A minibinder for a YchJ-like protein

The binder covers a surface of helices, strands and loops on a YchJ-like middle NTF2-like domain-containing protein from Cytophagales, where aromatic side chains lie among charged and polar ones.

Target sequence: MKCPCCSKKTYAECCEPIILQQSAPTALALMRSRYTAYAVGQANYLYQTTHASKRAQQTVDELAQWSTDNTWTKLEIIAVEHGRIHDSHGIVEFKAYFADAKGLEQVLHERSSFLQEEDGWYYVDGVFDPEAIDLTKKVSRNDPCPCGSGKKYKKCCA

Starting binder, 64 residues: QSREEIREEARRLLREAERLDPDLARIVEGYLERLLVARNIQEFFYLFSQIKYEVEKFRRAMAQ

A model of the two together, with the target as the first chain:
């Protein structure tokens, strides 16, 4: 009954209307609703919200077979860059937690890119473990903390 | 790691495919090669699901 995206609302009050209407107003809302779609088995939504430049890699029938035995348990938003209602592009970095078929908690870390077209937001692609792929350690002690708190790194997560 | 556990299951499925049928094994191997370099959640679980689907489809055809 609780929405899988961890909003603390019910599914019916949170992601279900967005999924049924394909009406995510921001990149973050799209990402949360796509996570929920994974959890509730809405493969058509995942197909329809994949940007057309990437959609040709998969068919609706192939996406329908995309279900997993995993139970998605938690979504943690790490960072959001742009992706507001009037932006053309957005980035969301997140961790998705699930219990595998053996009941063990697992985590996947992705930094995802999104584009807004005339009719809404779309997922383009993403990369696993962005810190491991980008080995530049650019967070200075005086930089804004990557957690999004607005504090300097040295006064927040250091 | 989470991905490594799923990669290991995919490798187990390839070994099963190799025992069952060489054409099935080629299909599964193709998906596995892409799974090993998948960059994001959507690609990763799509490819793993295709591996599971192909093996299960073959098993059902054998059992009919």
């Amino acid at each position: 009954m609780k929405c899988p995206c961890c909003s603390k609302k019910t599914y019916a009050e949170c992601c279900e209307p967005i999924i049924l209407q394909q009406s995510a107003p921001t990149a973050l809302a799209l990402m949360r609703s796509r996570y929920t779609a994974y959890a509730v088995g809405q493969a058509n939504y995942l197909y329809q919200t994949t940007h057309a430049s990437k959609r040709a890699q998969q068919t609706v029938d192939e996406l329908a077979q995309w279900s997993t035995d995993n139970t998605w348990t938690k979504l943690e938003i790490i960072a959001v860059e742009h992706g507001r209602i009037h932006d053309s592009h957005g980035i969301v970095e997140f961790k998705a937690y699930f219990a595998d078929a053996k009941g063990l908690e697992q985590v996947l870390h992705e930094r995802s890119s999104f584009l807004q077209e005339e009719d809404g937001w779309y997922y383009v692609d993403g990369v696993f473990d962005p810190e491991a792929i980008d080995l530049t350690k650019k967070v200075s002690r005086n930089d804004p903390c990557p957690c999004g708190s607005g504090k300097k790194y040295k006064k927040c997560c250091a | 790691q989470s991905r490594e556990e799923i990669r290991e299951e995919a490798r187990r499925l390839l070994r099963e495919a190799e025992r069952l049928d060489p054409d099935l094994a080629r299909i599964v191997e193709g998906y596995l090669e892409r799974l090993l370099v998948a960059r994001n959640i959507q690609e990763f679980f799509y490819l793993f699901s295709q591996i599971k689907y192909e093996v299960e489809k073959f098993r059902r055809a054998m059992a009919q």

Every structure and outcome described here is computed rather than measured. Mutations always refer to the binder, and each variant is built on, and compared with, the best design so far.

What does R39K do in a loop where the binder's Arg39 hydrogen-bonds to target Phe128, backbone to backbone?

Result: Predicted affinity is essentially unchanged, and the mutation is not kept. Lysine makes the same bond, which needs no particular side chain.

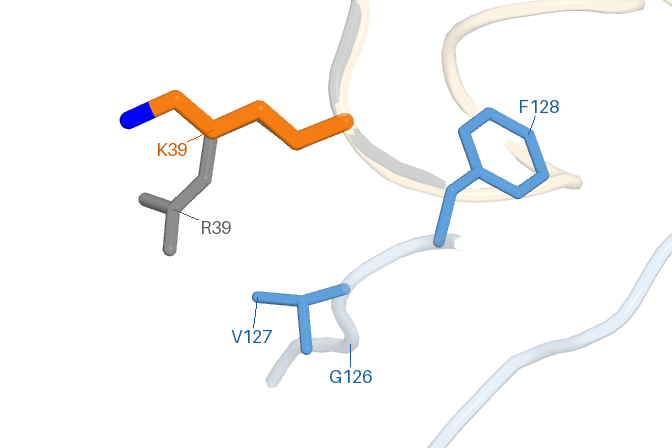
R39K, with the old side chain gray, the new one orange, and target Gly126, Val127 and Phe128 blue. In every panel, a dashed line is a polar contact in that particular model; a bond that most other predictions lack is treated as absent in the text.

How does S49R fare in helix 3, where the binder's Ser49 rests against target Trp66 and bonds to the Ser67 backbone?

Result: It is predicted to destabilize the complex greatly. No reliable binding arrangement emerges, perhaps because arginine is too large for this spot.

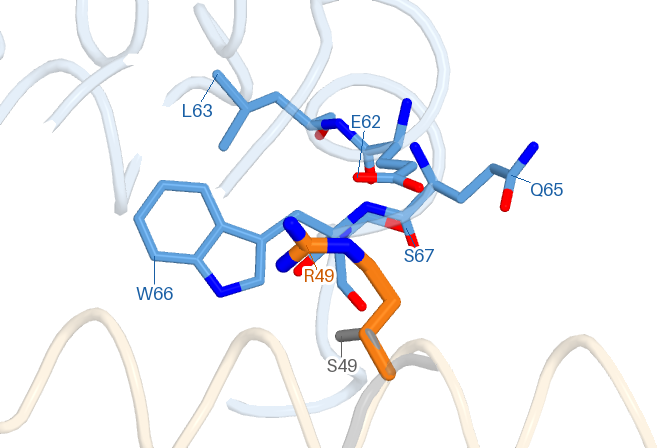
S49R overlaid on the earlier pose, near target Gln65, Trp66 and Ser67.

What about the loop mutations S2D/A38S? The binder's Ser2 touches target Phe98 and hydrogen-bonds to Gln106 and the Val107 backbone, while its Ala38 grazes target Phe128.

Result: Expected affinity falls sharply. The binder cannot be placed with confidence, and either mutation could be responsible.

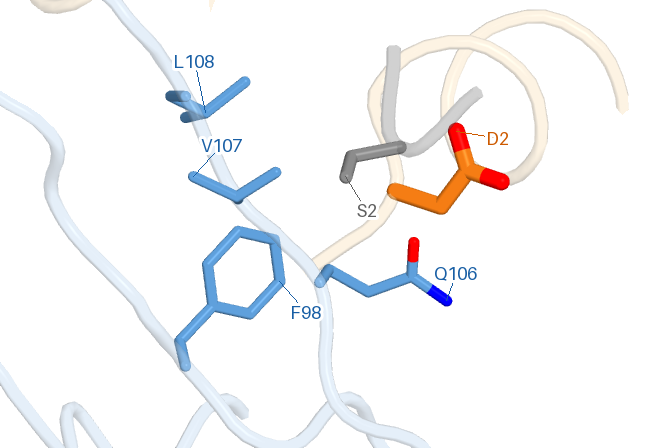
S2D overlaid on the earlier pose, near target Phe98, Gln106 and Val107.

What follows from E5D/N40S/Y46F/Q50K? The binder's Glu5, in helix 1, lies near target Asp100, and its loop residue Asn40 meets target Glu110 and Gly126. Its Tyr46 and Gln50, in helix 3, both touch target Glu62.

Result: Strong destabilization is predicted, with no dependable pose. Losing the Tyr46 hydroxyl's bond to target Glu62 may contribute, but no mutation is isolated.

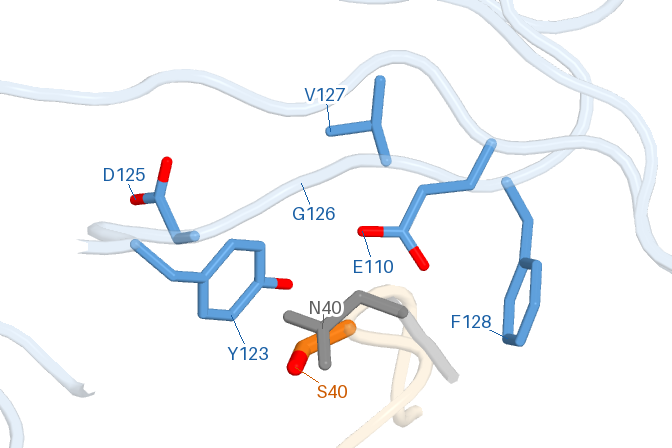
N40S overlaid on the earlier pose, near target Glu110, Asp125 and Gly126.

How does the complex respond to R3K/I41V/F44W/Y46V? The binder's Arg3, in helix 1, pairs with target Asp129. In helix 3, Ile41 nestles among target Tyr38, Phe94 and Leu108, Phe44 meets target Phe128, and Tyr46 meets target Trp66.

Result: The variant is expected to reduce affinity severely. Its placement is uncertain, but resizing several hydrophobic side chains together plausibly spoils the fit.

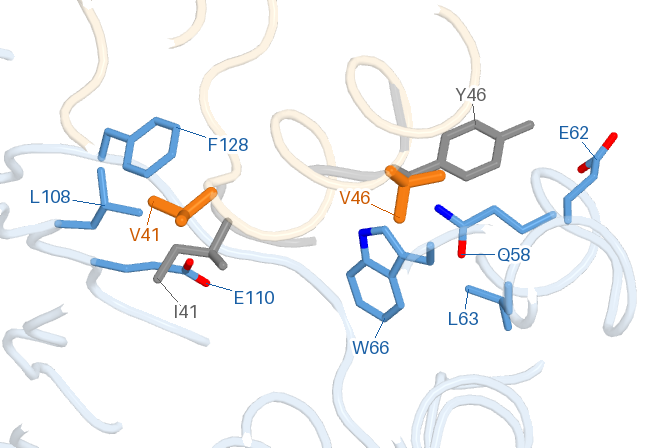
I41V/Y46V overlaid on the earlier pose, near target Trp66, Leu108 and Phe128.

What happens with R39V/S49W, which changes the binder residues beside target Phe128 and Trp66, respectively?

Result: The complex is predicted to be far less stable, and no clear pose emerges. As with S49R, bulk at position 49 is a likely problem, although valine may also matter.

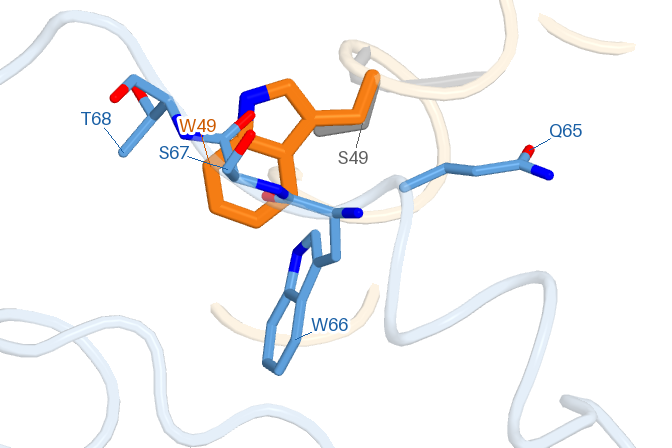
S49W overlaid on the earlier pose, near target Trp66 and Ser67.

Where does R3K/R39I/F45P/S49G lead? The binder's Phe45, in helix 3, lies against target Trp66, Trp72, Phe98 and Leu108. Its Arg3, Arg39 and Ser49 contact target Asp129, Phe128 and Trp66, respectively.

Result: A large loss of affinity is expected, with the interface unresolved. Proline and glycine may weaken the helix, and an aromatic ring is lost too.

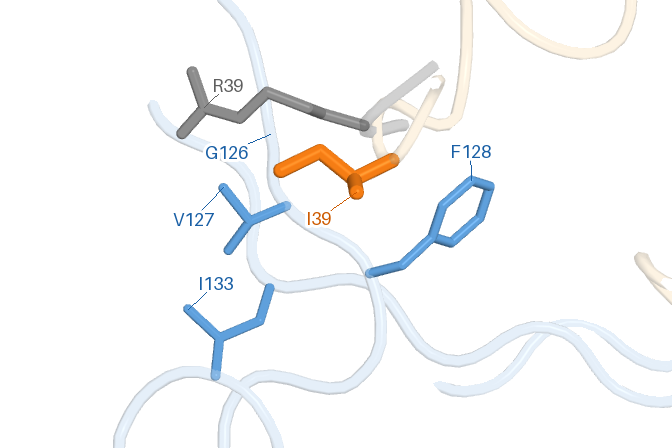
R39I overlaid on the earlier pose, near target Val127 and Phe128.

What does E43D/Q50R do in helix 3, where the binder's Glu43 has no lasting partner and its Gln50 touches target Glu62?

Result: The pair is predicted to stabilize the complex and is carried forward. Asp43 forms a salt bridge with target Lys54 and a hydrogen bond with Gln58, despite the like charge of nearby Asp125. Arg50 adds a bond to target Gln65, and binder Asn40 gains one to target Asp125. These polar links probably account for the gain.

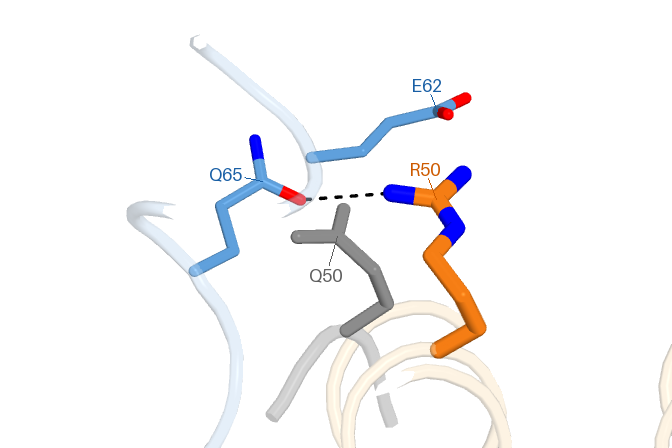
Q50R beside target Glu62 and Gln65.

How about N40Q/F44A? The binder's Asn40 now bonds to target Asp125 and touches Gly126, while its Phe44 leans on target Phe128.

Result: Predicted affinity drops steeply, leaving no trustworthy pose. The longer amide may misplace a hydrogen bond, and alanine cannot replace the ring's packing.

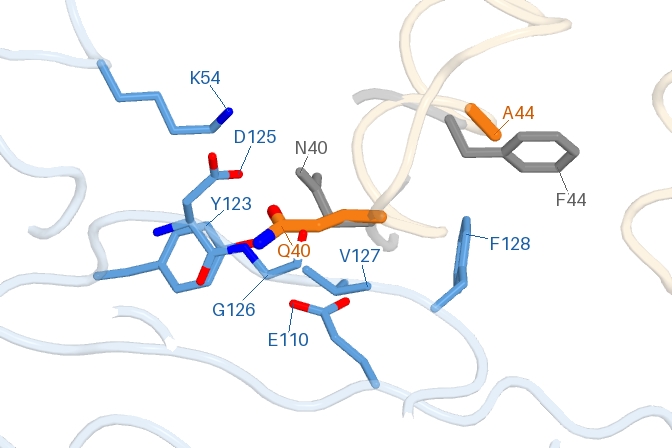
N40Q/F44A overlaid on the earlier pose, near target Asp125, Gly126 and Phe128.

What is the effect of A38V, at the loop alanine that just brushes target Phe128?

Result: It is expected to reduce affinity. Valine makes equally little contact, and binder Arg50 gains a salt bridge to target Glu62, so the contacts do not explain the loss.

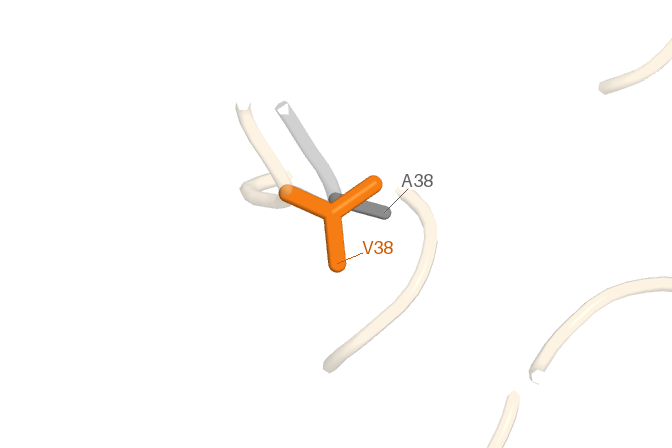
A38V, with no target residue near enough to draw.

What comes of Q42E in helix 3? The binder's Gln42 hydrogen-bonds to target Arg34, Thr50 and Gln58 and lies against Tyr123.

Result: This mutation is expected to enhance affinity and is kept. Glu42 forms a salt bridge with target Arg34, bonds to Tyr38, and contacts Trp66 and Tyr123. A negative charge on a similar shape likely suits the neighboring arginine.

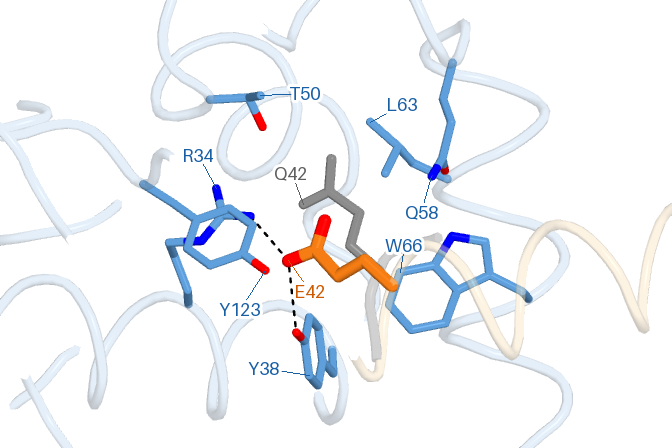
Q42E among target Arg34, Tyr38, Trp66 and Tyr123.

How does Y46M fare, replacing the binder ring that lies against target Gln58 and Glu62?

Result: It is predicted to destabilize the complex. Methionine touches target Gln58 and Trp66 but leaves Glu62, which may be a poor trade here.

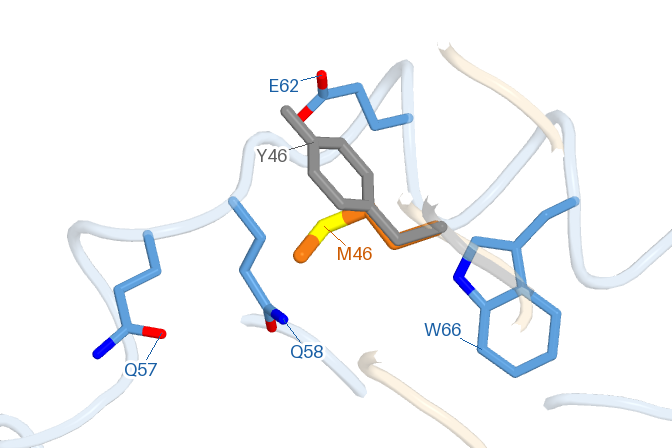
Y46M beside target Gln58, Glu62 and Trp66.

And R3Q/Y46I? The binder's Arg3 lies along target Leu108 and Phe128 and pairs with Asp129, while its Tyr46 touches target Gln58 and Glu62.

Result: Much lower affinity is expected. Gln3 keeps the packing but loses the salt bridge, while Ile46 keeps both neighbors and adds target Leu63. The missing charge is a plausible cause, though isoleucine may share the blame.

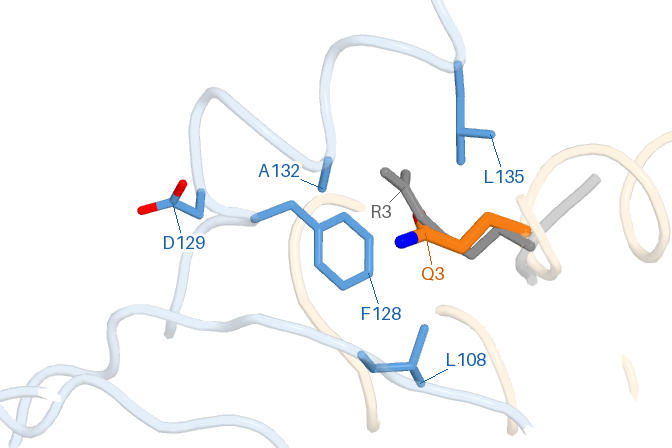
R3Q beside target Leu108, Phe128 and Asp129.

What does E5G/Y46M/S49A/Y53H bring? The binder's Glu5 bonds to target Gln106 near the like-charged Asp100. In helix 3, Tyr46 touches target Gln58 and Glu62, Ser49 meets target Gln65 and Trp66, and Tyr53 skims target Gln65.

Result: Together they are predicted to stabilize the complex, and all are carried forward. Gly5 and His53 have no steady partners, Met46 touches target Gln58, and Ala49 makes only light contact. Binder Ser2 gains packing with target Val107, and binder Arg50 bonds to the target's Gln57 backbone. Relief of charge repulsion may help. Since Y46M alone was unfavorable, the other mutations probably offset or alter its effect.

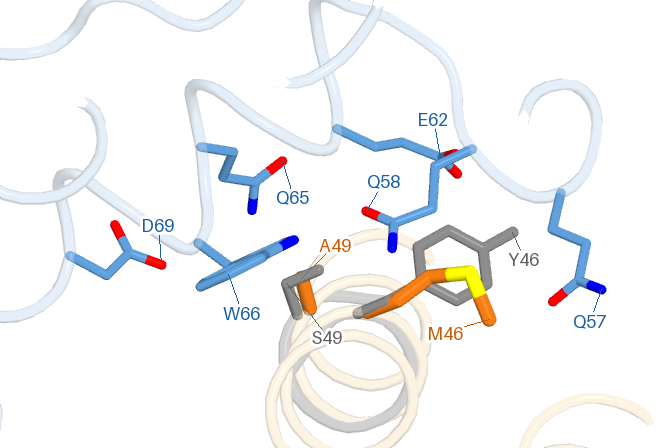
Y46M/S49A beside target Gln58, Gln65 and Trp66.

What happens with A38S/I41R? The binder's Ala38 grazes target Phe128, and its Ile41 sits among target Trp66, Phe94, Leu108, Glu110 and Phe128.

Result: The prediction is a greatly destabilized complex without a credible pose. Burying a charge in this largely hydrophobic pocket is probably costly, although A38S is never tested alone.

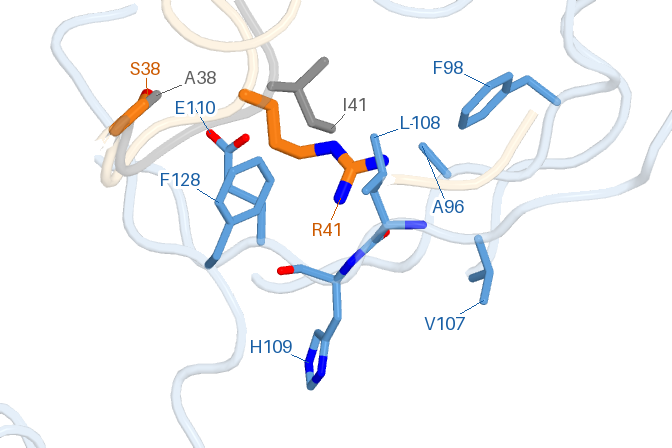
A38S/I41R overlaid on the earlier pose, near target Leu108, Glu110 and Phe128.

What about F45Y/M46V? The binder's Phe45 contacts target Trp66, Asn70, Trp72, Phe98 and Leu108, and its Met46 touches target Gln58.

Result: The pair is expected to reduce affinity sharply, and the binder's position is uncertain. The pocket may not accommodate a hydroxyl, and valine is a poor helix former.

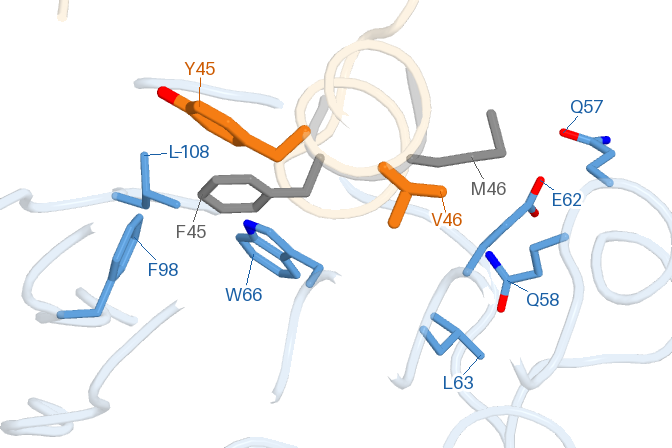
F45Y/M46V near target Gln58, Trp66, Phe98 and Leu108.

How does I41M/D43Y/F45M/M46Y turn out? The binder's Ile41 and Phe45 both meet target Trp66 and Leu108, its Asp43 pairs with target Lys54, and its Met46 touches target Gln58.

Result: Severe destabilization is predicted, and the binder shifts. Met41 moves toward target Gly126 and Val127, Met45 touches only target Trp66 and Phe128, and both tyrosines contact target Glu62. These contacts apparently cannot replace the original packing, the salt bridge to target Lys54 and the hydrogen bonds of binder Ser2.

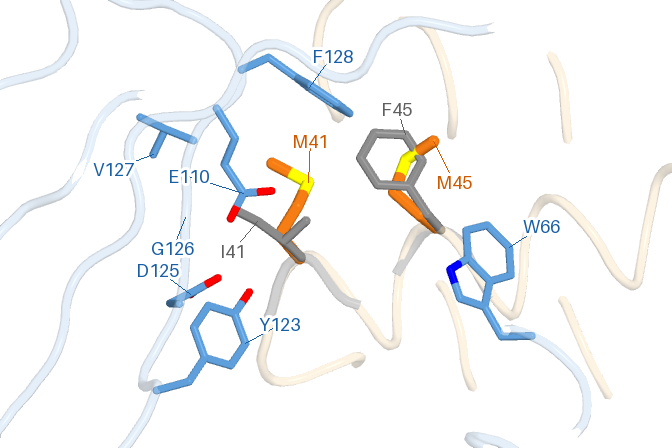
I41M/F45M near target Trp66, Glu110 and Phe128, with the old binder overlaid on the new pose.

The best design overall carries E5G/Q42E/E43D/Y46M/S49A/Q50R/Y53H and is predicted to form a far more stable complex than the starting binder.

Final sequence: QSREGIREEARRLLREAERLDPDLARIVEGYLERLLVARNIEDFFMLFARIKHEVEKFRRAMAQ

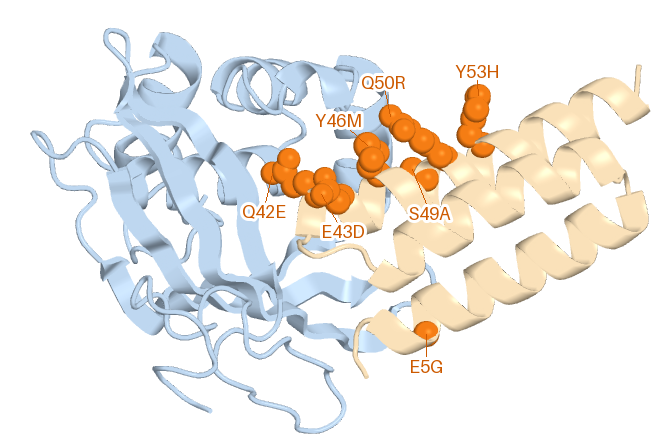
The final complex, with the target pale blue, the binder pale orange, and side chains that differ from the start as orange spheres.

The predictions favor a hydrophobic center on binder helix 3: isoleucine at 41 against target Phe94 and Leu108, phenylalanine at 44 against target Phe128, and phenylalanine at 45 against target Trp66, Trp72 and Phe98. Around it, they favor complementary charges, with Glu42 facing target Arg34, Asp43 facing target Lys54, Arg50 facing target Glu62 and Arg3 facing target Asp129. The binder's Lys52 also pairs with target Asp69, and its Ser2 and Asn40 supply hydrogen bonds.

They argue against bulk at binder position 49, helix-breaking residues in helix 3, and added charge or altered shape at 41 and 45. Most of these preferences are inferred from combined mutations, and only Glu42 shows a predicted benefit on its own.